# Editing an antibody Fv against a winged helix regulator

The starting design is an antibody Fv set against the helices of a winged helix-turn-helix transcriptional regulator from Belliella kenyensis. All structures and binding outcomes here come from computation, and none has been measured.

Target: MKSNHGHFKIQSNWISYNDTQKKILQHLFYHNQATISELVEVTGINDKTVRLYLNQFIDNEKVIDRLSDKQRDKNAKYAFKKL

Starting design: VH: EVQLQESGPSLVKPSQTLSLTCSVTGDSVTSGSWSWIRKFPGNKLEYMGYIMRGGSTVYHPSLKSRISITRDTSKNQYYLQLNSVTTEDTATYYCASDDDDVWGAGTTVTVSS VL: DIVLTQSPATLSVTPGDSVSLSCRASQSVIGFLHWYQQKSHESPRLLIKYASERVSGIPSRFSGSGSGTDFTLSINSVETEDFGMYFCQQVLRNPTTFGGGTKLEIK

In silico complex, binder last:
Amino acid sequence: MKSNHGHFKIQSNWISYNDTQKKILQHLFYHNQATISELVEVTGINDKTVRLYLNQFIDNEKVIDRLSDKQRDKNAKYAFKKL
Amino acid sequence: EVQLQESGPSLVKPSQTLSLTCSVTGDSVTSGSWSWIRKFPGNKLEYMGYIMRGGSTVYHPSLKSRISITRDTSKNQYYLQLNSVTTEDTATYYCASDDDDVWGAGTTVTVSS
Amino acid sequence: DIVLTQSPATLSVTPGDSVSLSCRASQSVIGFLHWYQQKSHESPRLLIKYASERVSGIPSRFSGSGSGTDFTLSINSVETEDFGMYFCQQVLRNPTTFGGGTKLEIK
Repeated sequence: MKSNHGHFKIQSNWISYNDTQKKILQHLFYHNQATISELVEVTGINDKTVRLYLNQFIDNEKVIDRLSDKQRDKNAKYAFKKL
Repeated sequence: EVQLQESGPSLVKPSQTLSLTCSVTGDSVTSGSWSWIRKFPGNKLEYMGYIMRGGSTVYHPSLKSRISITRDTSKNQYYLQLNSVTTEDTATYYCASDDDDVWGAGTTVTVSS
Repeated sequence: DIVLTQSPATLSVTPGDSVSLSCRASQSVIGFLHWYQQKSHESPRLLIKYASERVSGIPSRFSGSGSGTDFTLSINSVETEDFGMYFCQQVLRNPTTFGGGTKLEIK
């Protein structure tokens, strides 16, 4: 039920993700966490689009957490939820 | 069209450093991620690591203490350095672009005294 | 490390046959699985990325399916240029790992 919950949700939606979304997910699985800046580097996509996709993973699949106490923290890290 | 070509020695002695060069044409070495992969005798492939467009590197955990991947933007090349080699490092070495799915032709390196 | 087990190790077929190559992962890799072809004396060539996305320029007779732990590369009506080695690769976790390969050979 731990990381398997996140895997199941992502697996069931796999066909619907575009390449940029898959690269974001790949990086988070591979490195455990990332900042927006790191995800921009790996995808080559602007920070607005990266934030949009992260918010979709947070809000829709509910499998990613934003790891920051502050509302506006450019160094906030994003990671899969731990259960 | 992106093309990659490996170059370096075909024979290296145990305990020495293996140094290989990948020459990139058709794209800038700073525009994507660039990797090193090796194929052992017996057809086993191992992904050694890569360097990202920003210069950060990711290495196979078992190689981390002795591997270095670097680049030279003025020559449009990137490099593999593998320290303290043993006969178990005998393999065909490939450079590759992860973004463009382009591999070099490979270079066979034998580690033998 | 995530272990990928490919079966069969060797597959002997006649051109025109349709075949399926299996790759099984020791733990779920979701859809983070690629398929490569390597012919004799050539470098590997990416066929399928992310389980089912055929790379541009790859003939439509190649297709990939599966998710989680069980993946299949299908070749509809094998052609003579298709003989060679086929490898799967997981790209979910470091170290990324490859399967041991399936040799597709002429019967």

Numbering is sequential along each chain. Binder residues are marked heavy or light, and all others are the target's.

Light Ile30, light Phe32 and light Tyr50 gather around target Trp14, while light CDR3 meets Gln26, Phe29 and Tyr30. Light Lys49 pairs with Asp19, and light Glu53 with Lys22. Heavy CDR2 reaches Tyr30, His31 and Glu41. Each mutant is compared with the incumbent, the best design so far.

## 1. Light CDR3

Light L92W + N94W + P95I is expected to be a much weaker binder. Originally, light Leu92 rests on Phe29, light Asn94 hydrogen-bonds to Tyr30, and light Pro95 makes no lasting contact. The mutant cannot be placed reliably. The tryptophans may crowd the target's rings, and losing proline may loosen the loop.

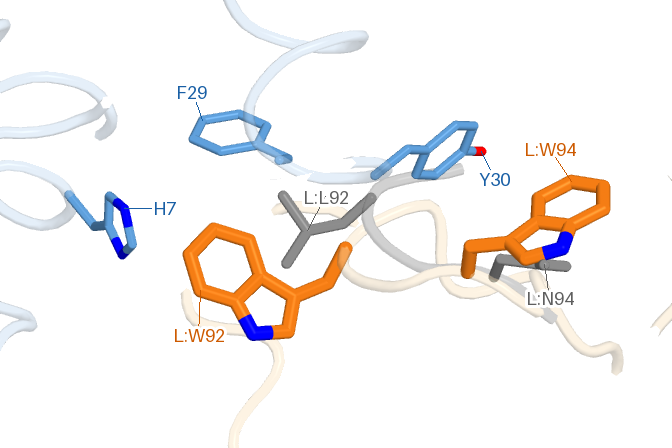
Light L92W and N94W near target His7, Phe29 and Tyr30, with old side chains gray, new ones orange and target residues blue. Throughout, dashed lines are the polar contacts of just the one model drawn; some don't hold up in repeat predictions, and the text doesn't count them.

## 2. Heavy CDR2, light CDR1 and CDR3

The calculation strongly disfavors heavy G54S + light I30Y + light L92F, and its pose is uncertain. Heavy Gly54 bonds to Glu41 through its backbone, while light Ile30 nestles among His7, Ile10, Gln11, Trp14 and Phe29. With light Leu92 also touching Phe29, the added rings may lack room.

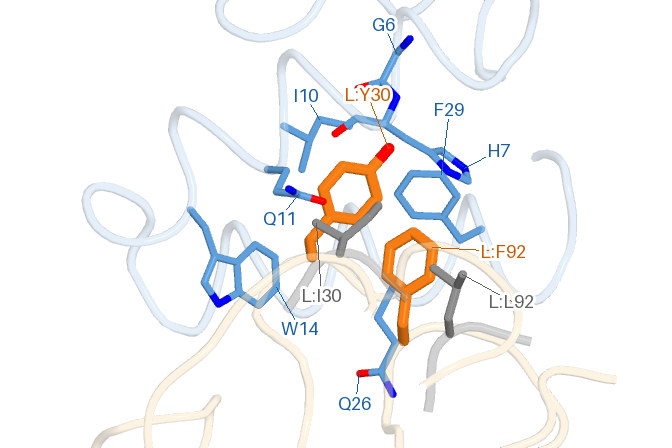
Light I30Y and L92F, overlaid on the incumbent's pose, near target His7, Trp14 and Phe29.

## 3. Light CDR1 and CDR2

Light I30V + Y50S is predicted to diminish binding, and no dependable pose emerges. Light Tyr50 lies against Trp14 and Lys22 and hydrogen-bonds to Gln26. Both edits shrink side chains touching Trp14, plausibly leaving it poorly covered.

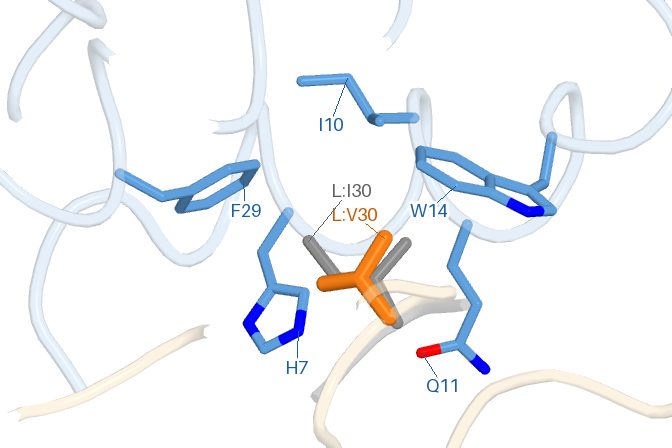
Light I30V near target His7, Ile10, Gln11, Trp14 and Phe29.

## 4. Heavy CDR2 and light CDR1

Heavy G54S + light G31Q is expected to be a stronger binder and becomes the incumbent. Heavy Ser54 keeps the backbone bond to Glu41 and adds packing and a side-chain hydrogen bond. Light Gln31 packs against Trp14, which glycine only grazed.

Heavy Arg53 and light Thr96 gain bonds to Glu41 and Tyr30 respectively, while light Ile30 loses its Trp14 contact and light Tyr50 its backbone bond there. Either edit could drive the gain, but heavy G54S alone seems unlikely to explain mutant 2.

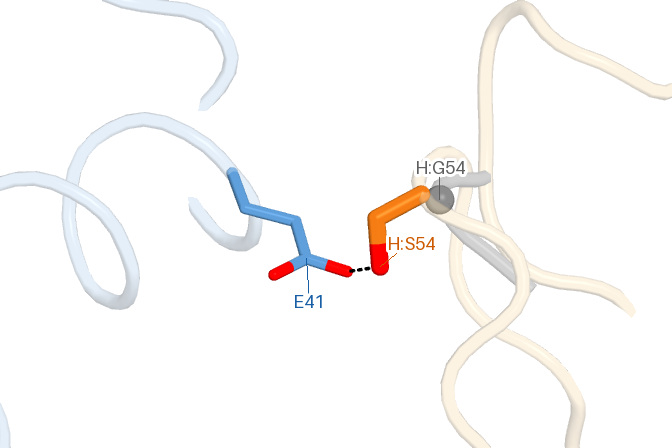
Heavy G54S beside target Glu41.

## 5. Heavy and light CDR2

Heavy R53H + light Y50F is predicted to diminish binding sharply, leaving the placement unresolved. Histidine may be too short to reproduce heavy Arg53's bond to the Glu41 backbone. Phenylalanine keeps the ring that light Tyr50 lays against Trp14 and Lys22, but lacks its polar hydroxyl.

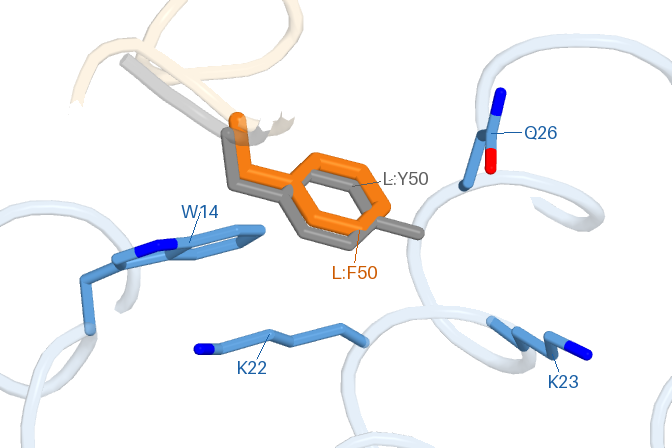
Light Y50F near target Trp14, Lys22, Lys23 and Gln26.

## 6. Light CDR1

Light Q31R + F32L is heavily disfavored by the calculation, with no trustworthy pose. Light Phe32 spans Trp14, Leu25, Gln26 and Phe29, a surface leucine probably cannot cover. Replacing light Gln31, which rests on Trp14, with arginine may also bring positive charge near Lys22.

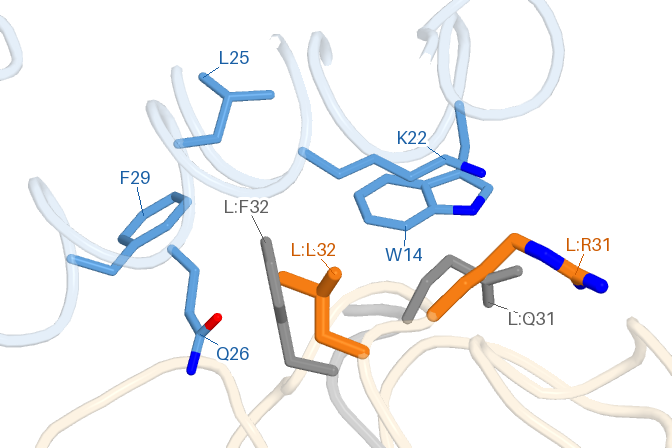
Light Q31R and F32L, overlaid on the incumbent's pose, near target Trp14, Lys22, Leu25 and Phe29.

## 7. Heavy CDR2, light CDR1 and CDR2

Heavy Y50I + light S28M + light Y50R is expected to be a far weaker binder, and its position is unclear. Isoleucine cannot make heavy Tyr50's hydrogen bond to His31, and arginine in place of light Tyr50 may repel Lys22. Light Ser28 only brushes His7 and Gln11, so has little contact to lose.

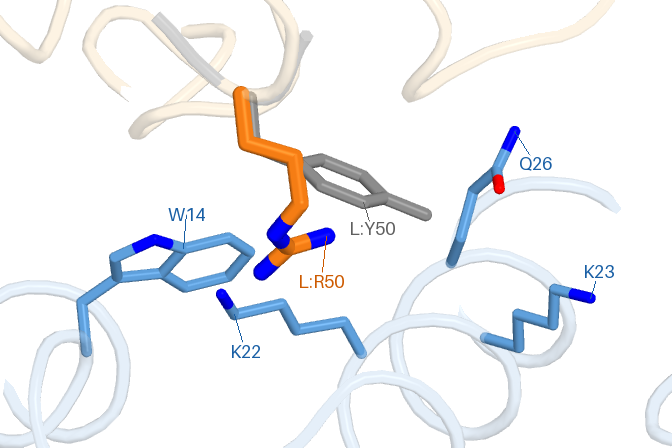
Light Y50R, overlaid on the incumbent's pose, near target Trp14, Lys22, Lys23 and Gln26.

## 8. Heavy CDR2

Heavy S54R + V58S is predicted to boost binding, and both edits carry forward. Heavy Arg54 gives up serine's side-chain bond to Glu41 but keeps the backbone bond and packing. Its charge may suit that acidic neighbor, although no salt bridge appears. Heavy Ser58 only skims His31, where valine packed. Meanwhile heavy Met52 settles against Val42 and heavy Ser56 gains a bond to Glu41, suggesting a better-seated loop.

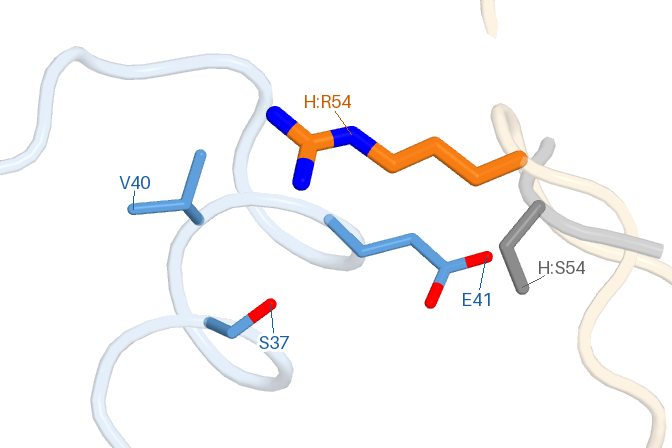
Heavy S54R near target Ser37, Val40 and Glu41.

## 9. Heavy CDR2 and light CDR1

The calculation disfavors heavy S56H + light S28H + light Q31S. Light His28 gains a hydrogen bond to Gln11, and light Ser31 still meets Trp14. Heavy His56, however, loses serine's backbone and side-chain bonds to Glu41, which may outweigh that gain.

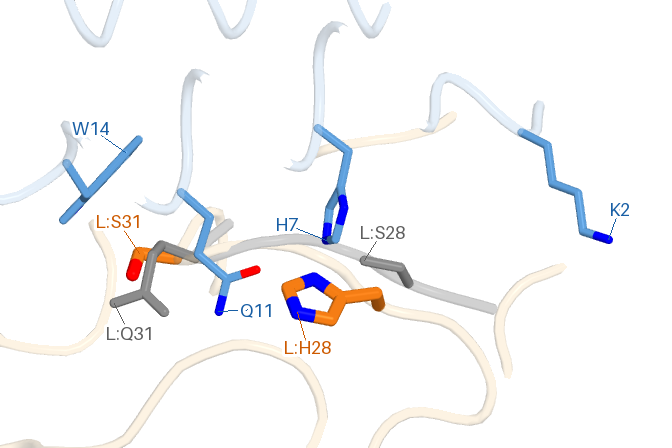
Light S28H and Q31S near target His7, Gln11 and Trp14.

## 10. Heavy CDR2 and light CDR1

Heavy G55M + light I30L is expected to be a weaker binder. Heavy Met55 only grazes Glu41, as glycine did, and light Leu30 keeps isoleucine's partners His7, Gln11 and Phe29. Light Ser67 loses its bond to Gln11, perhaps through altered packing, but the contacts otherwise explain little.

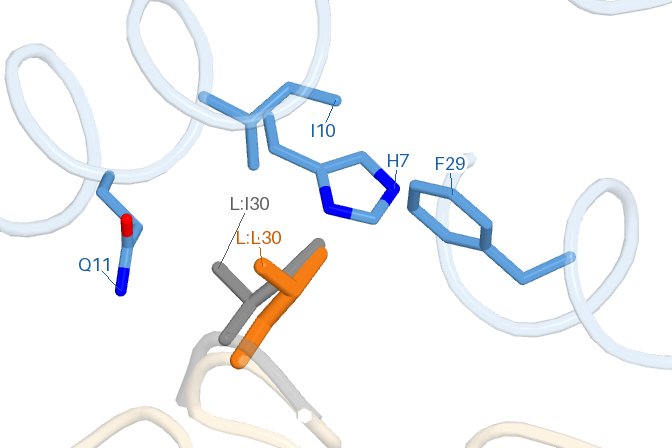
Light I30L near target His7, Ile10, Gln11 and Phe29.

## 11. Heavy CDR2

For heavy R54Q + G55R, the calculation is strongly unfavorable and yields no settled pose. The positive charge moves away from heavy position 54, which grips Glu41, to one that hardly touches it. Glycine may be needed at heavy 55 to bend the loop, which would also fit mutant 10.

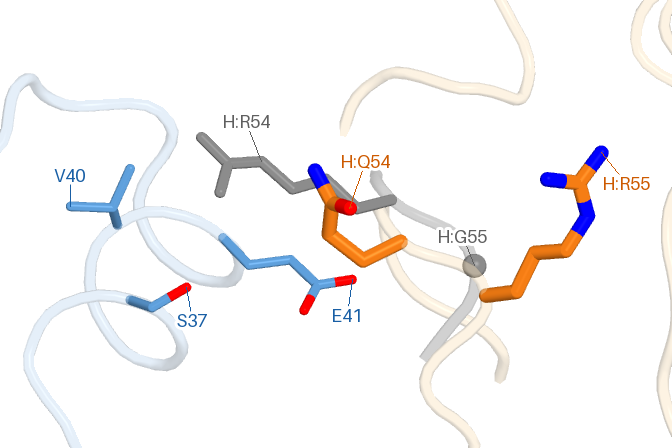
Heavy R54Q and G55R, overlaid on the incumbent's pose, near target Ser37, Val40 and Glu41.

## 12. Heavy CDR2, light CDR2 and CDR3

Heavy R53Y + light E53W + light T96F is predicted to diminish binding greatly, and its docking is uncertain. Bulky rings replace heavy Arg53 at Glu41 and Gly44, light Glu53 at Lys22, and light Thr96 at Tyr30. Removing like charges near Lys23 and Asp19 apparently cannot offset the lost Lys22 salt bridge and possible crowding.

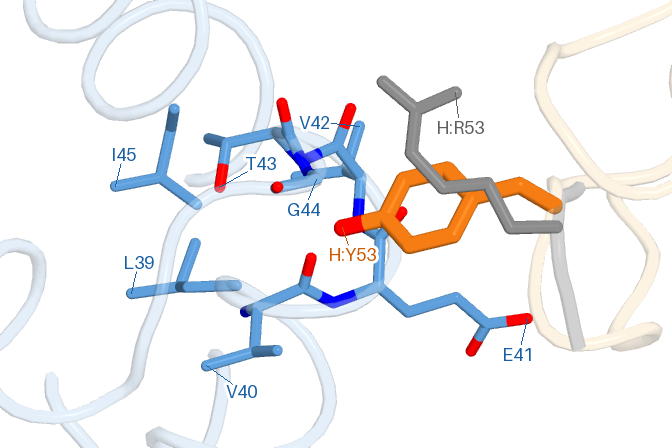
Heavy R53Y, overlaid on the incumbent's pose, near target Glu41, Val42 and Gly44.

## 13. Heavy CDR2, light CDR1 and CDR3

Heavy M52K + light Q27D + light T96E is expected to be a much weaker binder. Heavy Met52 packs against Glu41 and Val42, whereas lysine merely brushes His27, and heavy Ser56 loses a bond to Glu41. Light Glu96 touches Tyr30 without threonine's backbone bond, and light position 27 stays clear of the target. Charged groups seem poor substitutes at the contacting sites.

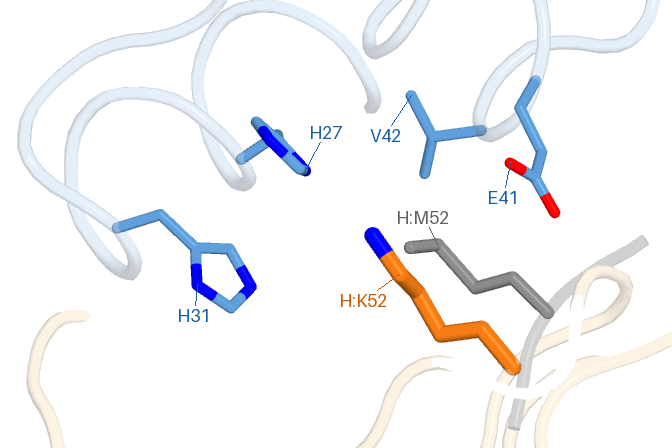
Heavy M52K near target His27, His31, Glu41 and Val42.

## 14. Heavy CDR1 and CDR3, light CDR3

The calculation favors heavy G32D + heavy D98K + light V91A, making it the incumbent. Heavy Asp32, like glycine, makes no stable contact, and heavy Lys98 just reaches Gln26. Light Ala91 sheds valine's packing on Gln26 but keeps the backbone bond, while light Thr96 adds a side-chain bond to Tyr30. The smaller residue may let the loop settle, though no edit can be credited alone.

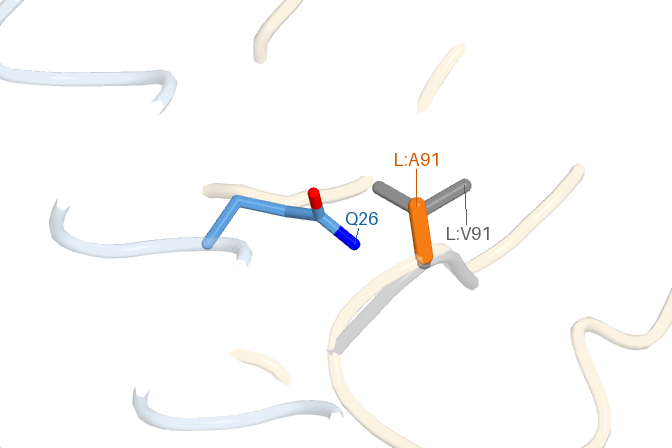
Light V91A beside target Gln26.

## 15. Heavy and light CDR2

Heavy R54Y + light Y50V is predicted to diminish binding substantially. Heavy Tyr54 holds Glu41 but lacks the bond that arginine now makes to Ser37. Light Val50 keeps Trp14 but loses Lys22, while light Phe32 slips from Leu25 and light Ser67 stops packing on Gln11. The light chain's grip seems to loosen beyond the edited site.

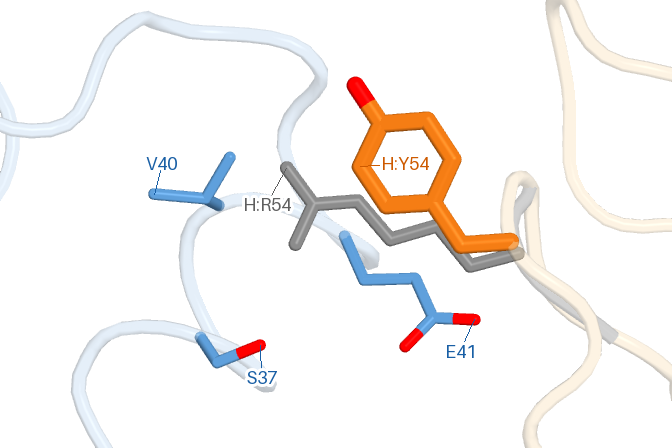
Heavy R54Y near target Ser37, Val40 and Glu41.

## What the target wants

Mutant 14 is the best design, with a confidently modelled interface, and is expected to be a far stronger binder than the start. It carries heavy G32D + G54R + V58S + D98K and light G31Q + V91A.

Final design: VH: EVQLQESGPSLVKPSQTLSLTCSVTGDSVTSDSWSWIRKFPGNKLEYMGYIMRRGSTSYHPSLKSRISITRDTSKNQYYLQLNSVTTEDTATYYCASKDDDVWGAGTTVTVSS VL: DIVLTQSPATLSVTPGDSVSLSCRASQSVIQFLHWYQQKSHESPRLLIKYASERVSGIPSRFSGSGSGTDFTLSINSVETEDFGMYFCQQALRNPTTFGGGTKLEIK

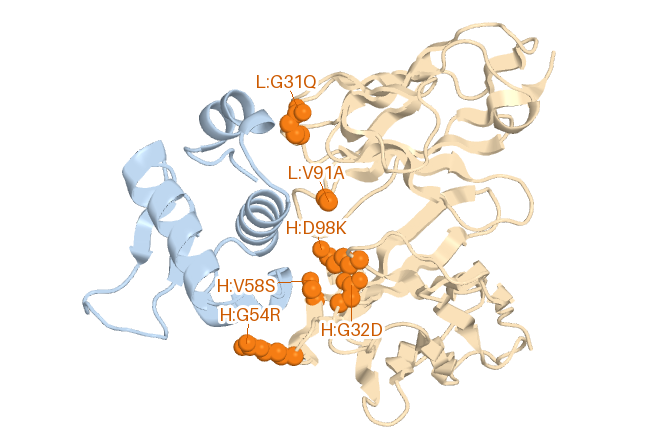
The final complex, with the target pale blue, the binder pale orange and side chains changed from the start as orange spheres.

Every mutant combines edits, so single-position preferences are inferences. Around target Trp14 and Phe29, the predictions favor close packing from light Ile30, Gln31, Phe32, Tyr50 and Leu92. At Gln26 and Tyr30, they favor compact hydrogen-bonding residues: light Ala91 through its backbone, with light Asn94 and Thr96.

Around target Glu41 and Val42, the favored loop has hydrophobic heavy Met52, long basic heavy Arg53 and Arg54, and small heavy Gly55 and Ser56, with heavy Tyr50 bonding to His31 nearby. Opposite charges complete the interface: light Lys49 with Asp19, light Glu53 with Lys22, and heavy Asp99 with Lys23.

The predictions argue against large rings in light CDR3, replacing light Ile30 or Tyr50, shrinking light Phe32, enlarging heavy Gly55 or Ser56, and placing charge at heavy 52 or light 96.